The target was the PTS EIIA type-2 domain-containing protein from an Elusimicrobiota bacterium.

Target sequence: MTEQKAVSISEILRCENVIIKEDGFKDIGDLIDFGLSFIISKYEDSNKPELNIIKEKIEKSPSFYTVFENGLFIPHLKLENISEFKSVLIVTPKPVKDEKTNHNIYITFMLFSPMTKNFFEKHLNILSTITMIFKDSVIKGVIKLKNSSDICSYIKSIERNE

Starting minibinder: SIFERAKKIMKERLKKDLGLTDEEVYGVDLPSIFMLYNNYVVNAEKPFSEEEIDKLIDEMMDFVIEEIKKGEFTLEKLKEWLEEYRKRR

Backbone model:
């Protein structure tokens, strides 16, 4: 059986978009606001999505708040006016507590996805890859690493060995 | 892989039992359903055999589809269902 034609995380996540926040955040709202500001800053001014419109879409998207018991958080959103995936990986060794579930968040993979139907399968494959890579042992390893370059190298080594 | 197989089975169950097109499958949030399934399976203390995977997918999708038909499905209900399944396993 051939391997799944999954999108590699390294293809959608640049190493400069891996952020370590040693002291964490006060709450999940501050974590989300940081991630949104970061991703929005990656758009050119003429194409920059408006934060209030993004927040309205988030309120209508319960899956945006997907927090897992192992400390993985995958806030994801489909947007009509983008043509490529944009992402940020936020590592909080001092975890952020999700008040709704009482889960501690160590890894946040925020993903903006094009809403064009040609990307629906790729969107699913990316989310699948994120959940398969960021299992318990990997999260424990990532939060010990001191810089984004080491985190990127670690993720790449896991993908190669999978 | 077992995950690619699970994805295919979930897509086919949603299409067949709910009468959905390929595109409509994503409207019932298949990606989030699949994410919850993946995280549950990869972090299990006792690894799943292929037979155990088939049983899990069948039972989980029976639950998901029943809740969707009733208009009562939520991802939180699926998370709770998976936790109860862990206790029974």
């Amino acid at each position: 059986m051939t391997e799944q034609k999954a999108v590699s995380i390294s293809e959608i996540l640049r190493c400069e978009n891996v952020i370590i926040k040693e002291d964490g955040f006060k709450d999940i709202g501050d974590l989300i606001d940081f991630g949104l500001s970061f991703i929005i800053s990656k758009y050119e001014d003429s194409n920059k999505p408006e934060l209030n419109i993004i927040k309205e879409k988030i309120e209508k998207s319960p899956s945006f708040y997907t927090v897992f018991e192992n400390g993985l958080f995958i806030p994801h959103l489909k947007l009509e006016n983008i043509s490529e995936f944009k992402s940020v990986l936020i590592v909080t060794p001092k975890p952020v507590k999700d008040e709704k579930t009482n889960h501690n968040i160590y890894i946040t993979f925020m993903l903006f996805s094009p809403m064009t139907k040609n990307f629906f399968e790729k969107h699913l494959n990316i989310l699948s890859t994120i959940t398969m890579i960021f299992k318990d042992s990997v999260i424990k390893g990532v939060i010990k690493l001191k810089n984004s370059s080491d985190i990127c190298s670690y993720i790449k080594s896991i993908e190669r060995n999978e | 892989s077992i995950f690619e197989r699970a994805k295919k089975i979930m897509k086919e169950r949603l299409k067949k039992d709910l009468g959905l097109t390929d595109e409509e499958v994503y409207g019932v949030d298949l990606p989030s359903i699949f994410m919850l399934y993946n995280n549950y399976v990869v972090n299990a203390e006792k690894p799943f055999s292929e037979e155990e995977i088939d049983k899990l997918i069948d039972e989980m999708m029976d639950f998901v589809i029943e809740e969707i038909k009733k208009g009562e499905f939520t991802l939180e209900k699926l998370k709770e269902w998976l936790e109860e399944y862990r206790k029974r396993r």

All structures and binding outcomes here came from computational prediction, and none was measured.

Trial 1 changed the binder's Leu36 to Ile, Asn39 to Asp and Arg86 to Met, and predicted binding worsened sharply. Leu36 and Asn39, in helix 3, had rested against target Phe68, with Asn39 also hydrogen bonding to target Asn70. Arg86, in helix 5, had formed a salt bridge with target Glu69. The variant could not be placed reliably, and no single mutation could be blamed. The starting design remained the baseline.

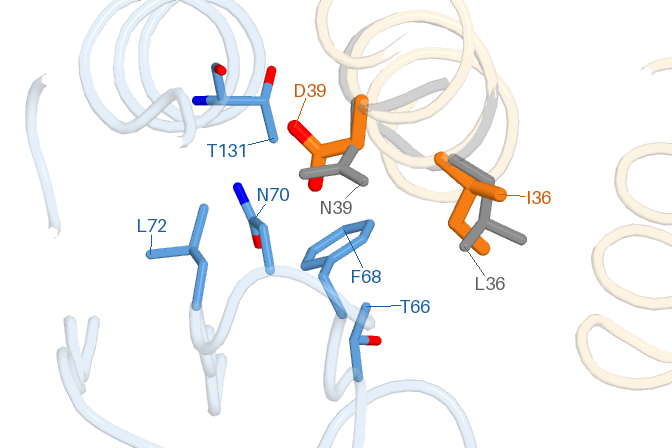
Asn39 to Asp and Leu36 to Ile, laid onto the earlier pose near target Phe68 and Asn70, with old side chains gray, new ones orange and target residues blue. Only one of the repeated predictions is pictured each time, with dashes for its possible hydrogen bonds; the text goes by what most predictions agree on, which may be fewer bonds.

In trial 2, when Tyr26 to Arg, Leu36 to Ala and Glu83 to Lys were modeled together, the complex was destabilized. In the binder's helix 2, Arg26 still lay against target Phe120 but lacked the tyrosine's hydrogen bond to target Glu121, and nearby Glu23 lost its salt bridge to target Lys117. The small Ala36 hardly reached target Phe68. Lys83 removed a like-charge pairing with target Glu69, but the set was a net loss and was dropped.

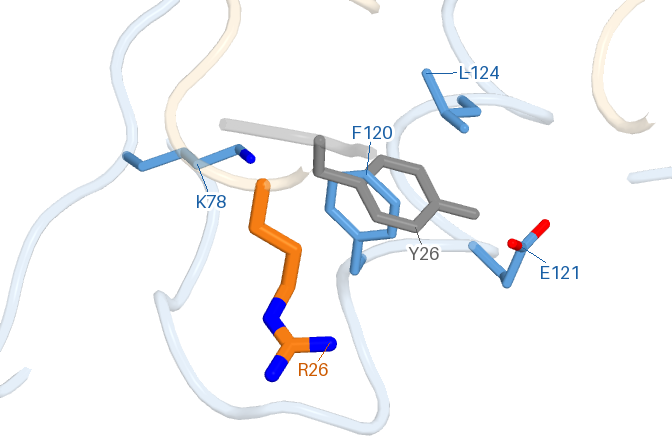
Tyr26 to Arg, with target Phe120 and Glu121.

The trial 3 variant, with Ser1 to Phe, Glu4 to His and Lys7 to Arg, was predicted to bind less tightly than the baseline. Binder position 1 made no lasting contact either way, while His4 settled against target Gln4. In helix 1, Lys7 had packed against target Leu124, hydrogen bonded to Asn125 and formed a salt bridge with Glu121. Arg7 reached target Gln4, Leu124 and Asn125 but lost that bridge, and the one between binder Arg86 and target Glu69 also disappeared. These losses may have contributed, and none of the mutations was kept.

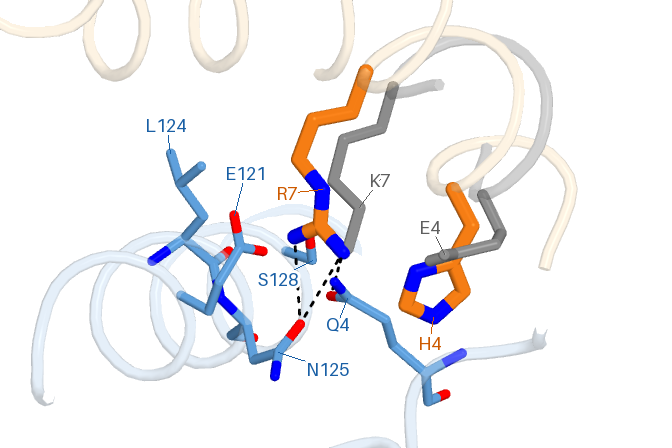
Lys7 to Arg and Glu4 to His, with target Gln4, Glu121, Leu124 and Asn125.

Trial 4 tested Lys7 to Gln alone, and it was strongly affinity-reducing in the prediction. No dependable pose emerged. Glutamine can hydrogen bond but is shorter and uncharged, so the binder may have missed lysine's reach and positive charge near target Glu121. Lys7 stayed.

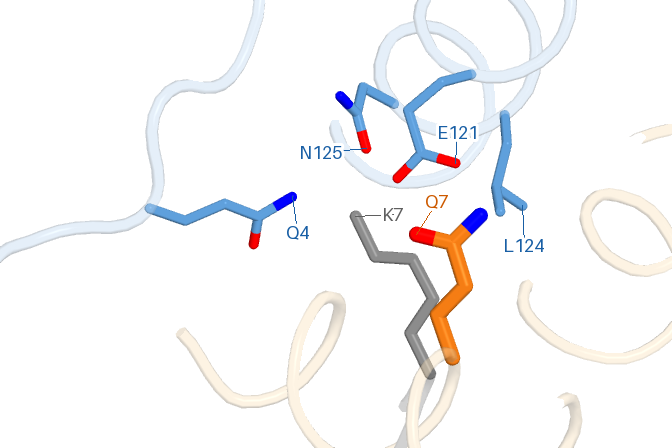
Lys7 to Gln, laid onto the earlier pose beside target Glu121, Leu124 and Asn125.

For Leu36 to Lys, in trial 5, computed binding became far worse. The model could not settle on a complex, and the mutation was discarded. Binder Leu36 had covered target Phe68, and a flexible, charged side chain was plausibly a poor partner for that ring.

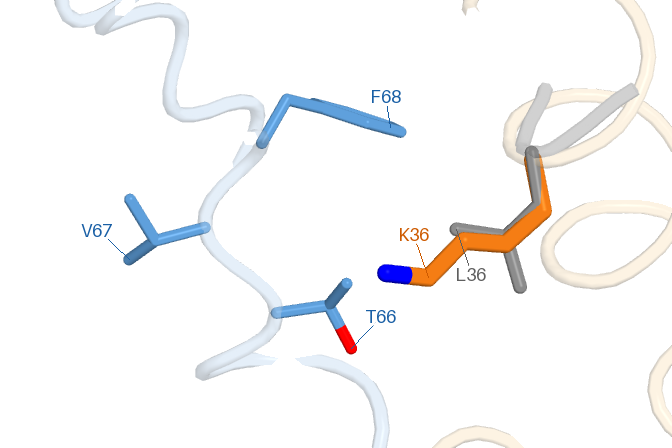
Leu36 to Lys, with target Thr66, Val67 and Phe68.

When trial 6 modeled Glu4 to Arg, Leu30 to Phe and Pro31 to Asn, the complex was severely destabilized. Binder Glu4 had only grazed the target, but Leu30 and Pro31 in helix 3 had both pressed on target Leu124, and Pro31 on His123 too. Extra bulk and polarity may have spoiled that snug fit, although there was no trustworthy pose to check. The baseline was unchanged.

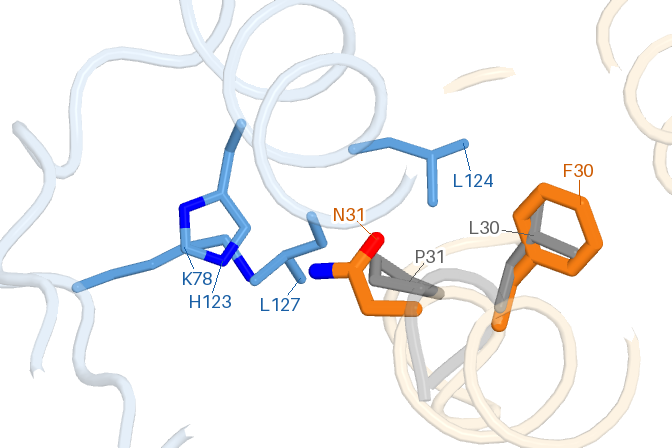
Pro31 to Asn and Leu30 to Phe, with target His123, Leu124 and Leu127.

The Lys11 to Leu variant of trial 7 was expected to bind more weakly than the baseline and was set aside. Lys11, in the binder's helix 1, had formed a salt bridge with target Glu121. Leucine could not replace it and merely brushed target Phe120, which suggested that the charge pair was worth having.

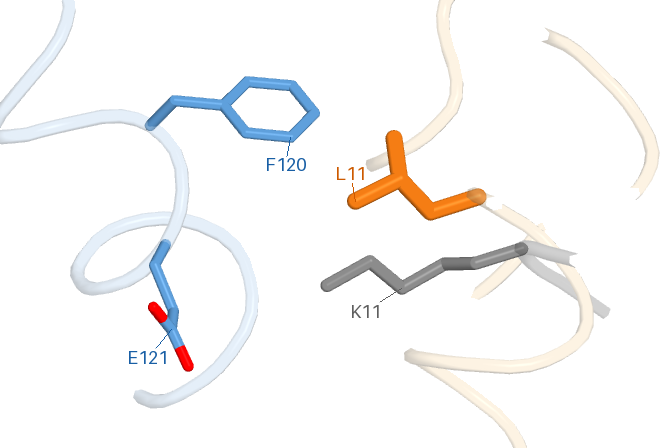
Lys11 to Leu, with target Phe120 and Glu121.

In trial 8, Leu36 to His was predicted to enhance affinity, and it entered the baseline. Histidine packed against target Phe68 as leucine had. Meanwhile, binder Met35 lost contact with that ring, and binder Lys79 lost its hydrogen bond to the backbone of target Val67. The contacts alone did not explain the gain, though a flat imidazole might have suited the aromatic surface better than leucine or lysine.

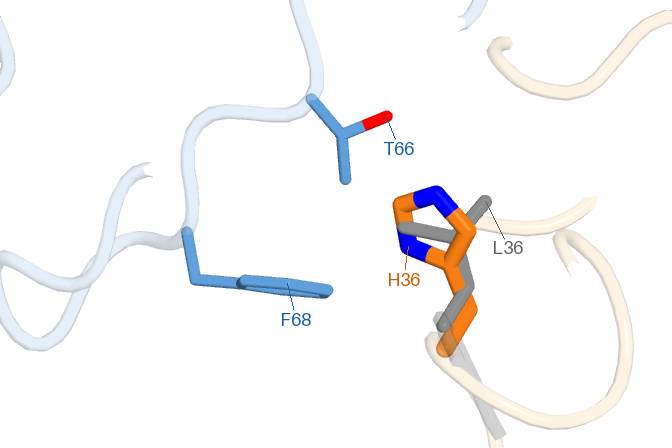
Leu36 to His, with target Thr66 and Phe68.

Trial 9 combined Phe34 to Asn, Tyr37 to Phe and Lys79 to Glu, and predicted binding improved. All three were carried forward. In the binder's helix 3, Phe34 had packed against target Leu124 and Ser128. Asn34 kept the Leu124 contact and hydrogen bonded to Ser128, while binder Asn38 gained a hydrogen bond to that serine's backbone and contact with target Met132. Position 37 had no consistent contact, and position 79 only skimmed the target before and after. Binder Lys7 and Tyr26 lost their respective salt bridge and packing with target Glu121. The added hydrogen bonds were a plausible source of the gain, but no mutation was tested separately.

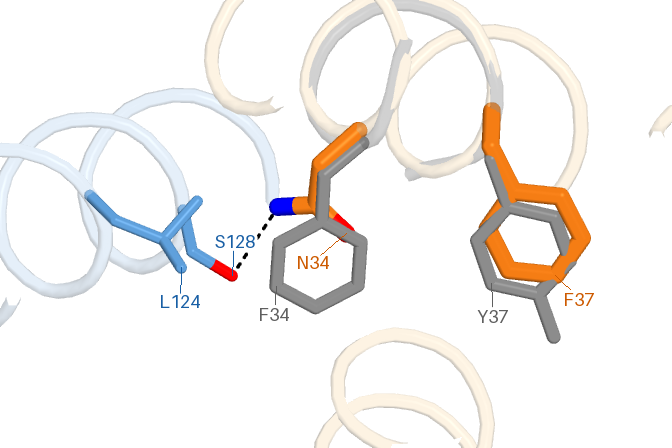
Phe34 to Asn and Tyr37 to Phe, with target Leu124 and Ser128.

When Glu83 to Lys was modeled by itself in trial 10, the complex was stabilized, and the mutation joined the baseline. Glu83, in the binder's helix 5, had held its negative charge close to target Glu69. Lys83 made only marginal contact there, so relief of repulsion was the likely benefit. Its companion mutations may have masked this in trial 2.

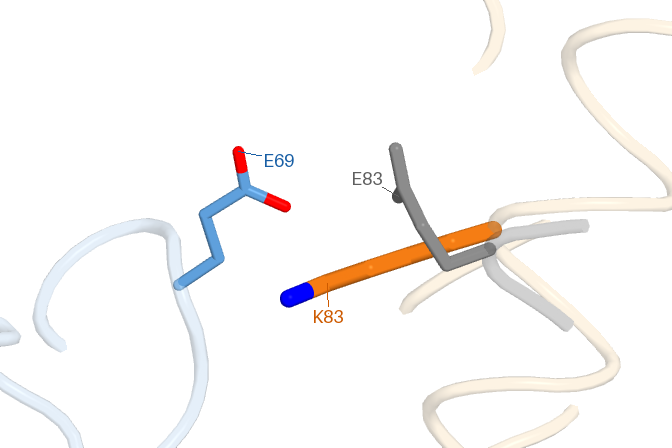
Glu83 to Lys, with target Glu69.

The trial 11 variant, Glu23 to Phe, was computed to bind about as tightly as the baseline and was not adopted. In helix 2, binder Glu23 had been lying against target Lys117 and Phe120. Phe23 kept only the Lys117 contact, while binder Asn43 picked up target Asn70. An aromatic ring here offered no evident advantage.

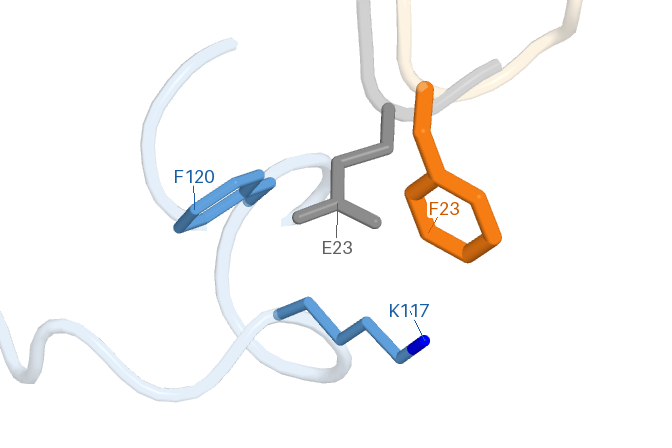
Glu23 to Phe, with target Lys117 and Phe120.

Trial 12 took Lys83 to Phe, which was affinity-neutral in the model. Phe83 had no stable contact with the target. Elsewhere, binder Asn43 gained target Asn70 and binder Met35 lost target Ile74. Since an uncharged residue did about as well as lysine, removing the glutamate was probably what had mattered. Lys83 was retained.

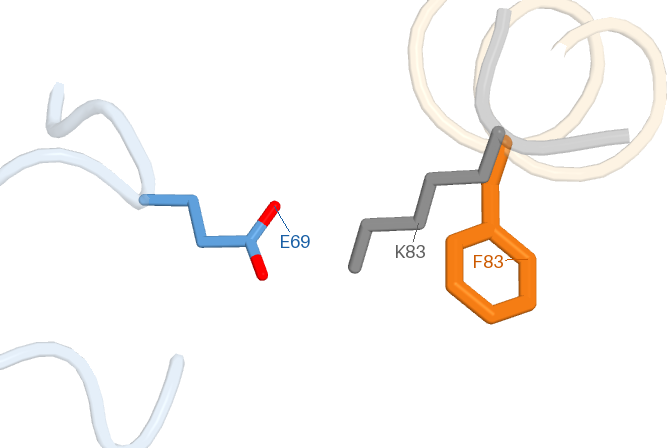
Lys83 to Phe, with target Glu69.

With Lys7 to Glu in trial 13, predicted binding fell steeply, so the baseline stood. Glu7 still packed against target Leu124 and hydrogen bonded to Ser128 in place of Asn125, but it put a negative charge near target Glu121. Binder Tyr26 regained its hydrogen bond to Glu121, yet helix 3 lost contacts with target His123, Ile74 and the Ser128 backbone. Repulsion probably unsettled the wider interface.

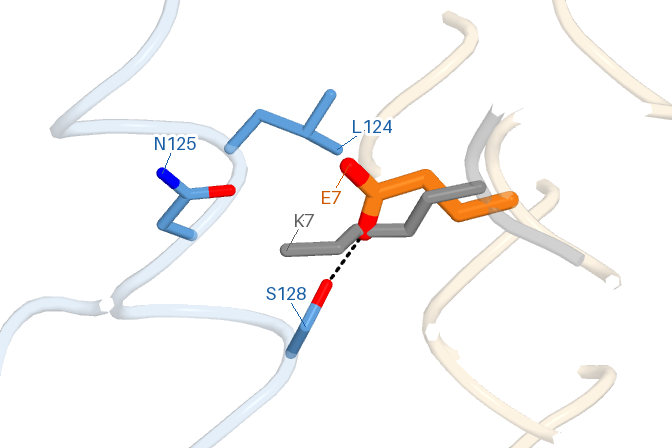
Lys7 to Glu, with target Leu124, Asn125 and Ser128.

When trial 14 modeled Lys7 to Ala, the complex was destabilized, and lysine again stayed. Alanine scarcely reached target Leu124 and could not hydrogen bond to Asn125. Binder Asn38 also lost its bond to the target Ser128 backbone, and new packing by binder Met35 and Val42 did not compensate. The milder penalty than glutamate's fitted a loss of contacts without added repulsion. Why glutamine had cost more, on the earlier baseline, remained unclear.

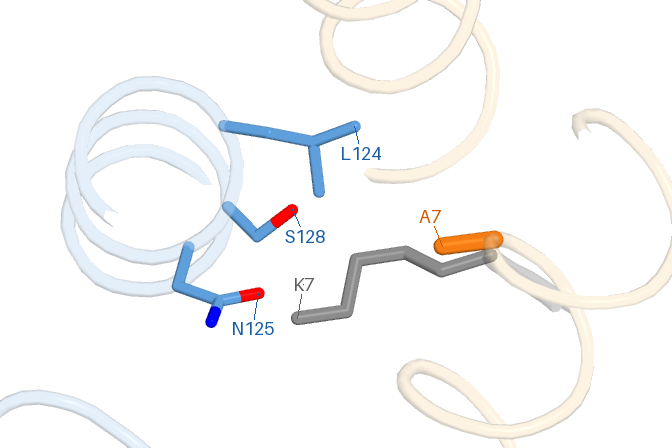
Lys7 to Ala, with target Leu124, Asn125 and Ser128.

The Glu4 to Asp variant in trial 15 was predicted to bind about as well as the baseline and was not kept. Shortening this helix 1 side chain only traded a glancing contact with target Ala6 for one with target Gln4.

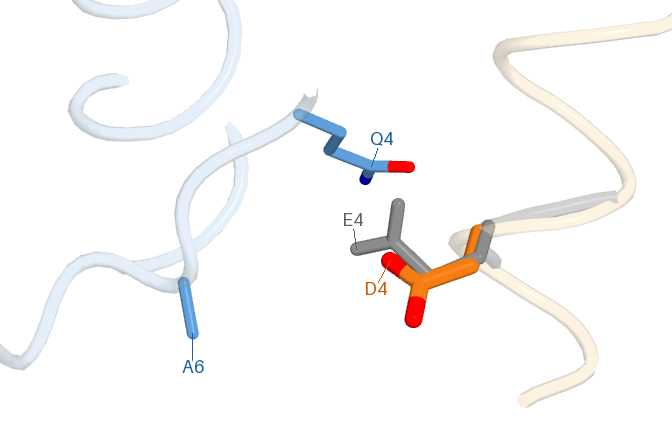
Glu4 to Asp, with target Gln4 and Ala6.

Tyr26 to Ile, in trial 16, had a neutral effect on predicted affinity. Isoleucine packed against target Phe120 as tyrosine had, suggesting that a nonpolar side chain was enough. Binder Pro31, Asn43 and Glu76 gained contacts, the last a salt bridge with target Lys100, while binder Glu23 lost target Lys117. With no net benefit, Tyr26 remained.

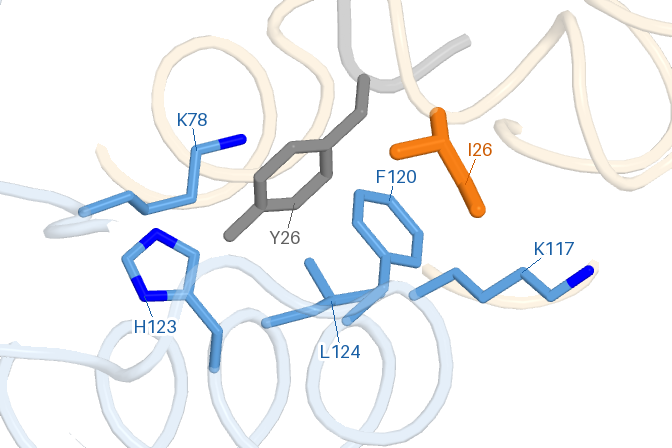
Tyr26 to Ile, with target Lys117, Phe120 and Leu124.

For Glu4 to Lys in trial 17, computed binding held steady, and the baseline was kept. Lys4 just grazed target Glu3 and Gln4, and binder Tyr26 recovered its hydrogen bond to target Glu121. Even reversing the charge made little difference, as would be expected at the rim of an interface.

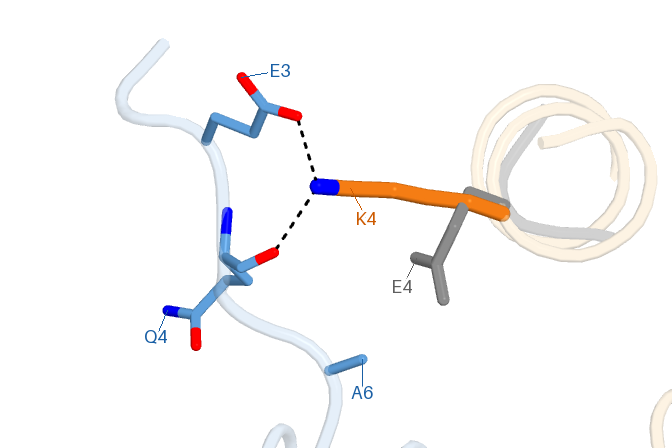
Glu4 to Lys, with target Glu3, Gln4 and Ala6.

The best design overall came from trial 10 and carried Phe34 to Asn, Leu36 to His, Tyr37 to Phe, Lys79 to Glu and Glu83 to Lys. It was predicted to bind far better than the starting design, with a confidently modeled interface.

Final sequence: SIFERAKKIMKERLKKDLGLTDEEVYGVDLPSINMHFNNYVVNAEKPFSEEEIDKLIDEMMDFVIEEIKKGEFTLEKLEEWLKEYRKRR

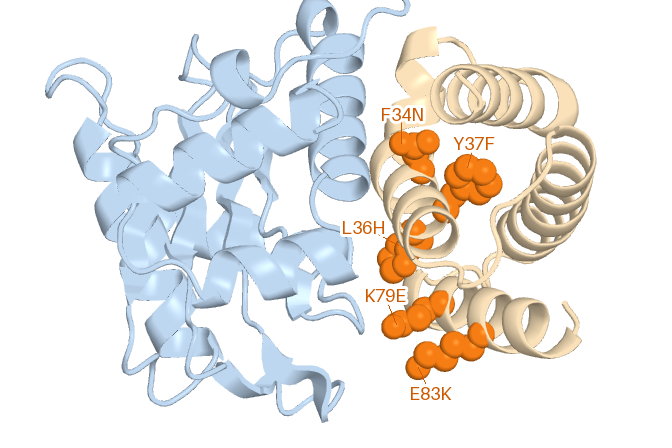
The final complex, with the target pale blue, the binder pale orange and side chains that differ from the start as orange spheres.

For this target, the predictions favored an interface built on the binder's helix 3. Nonpolar Leu30 and Pro31 covered target Leu124, and Met35 lay against target Ile74, Leu127 and Thr131. Asn34 and Asn38 supplied hydrogen bonds around target Ser128, His36 and Asn39 met target Phe68, and Val42 and Asn43 reached target Lys135. Of these, only position 36 was varied alone, and histidine did best.

On the flanks, the predictions favored lysine at binder positions 7 and 11, near target Asn125 and Glu121, and either tyrosine or isoleucine at 26 against target Phe120. Near target Glu69, they favored lysine or phenylalanine at binder position 83, in designs that kept the Arg86 salt bridge. Binder positions 4 and 23 tolerated the single mutations tried. The things to avoid were replacing Lys7 or Lys11, putting lysine against target Phe68, and placing an acidic side chain at 7 or 83, close to the target's own glutamates.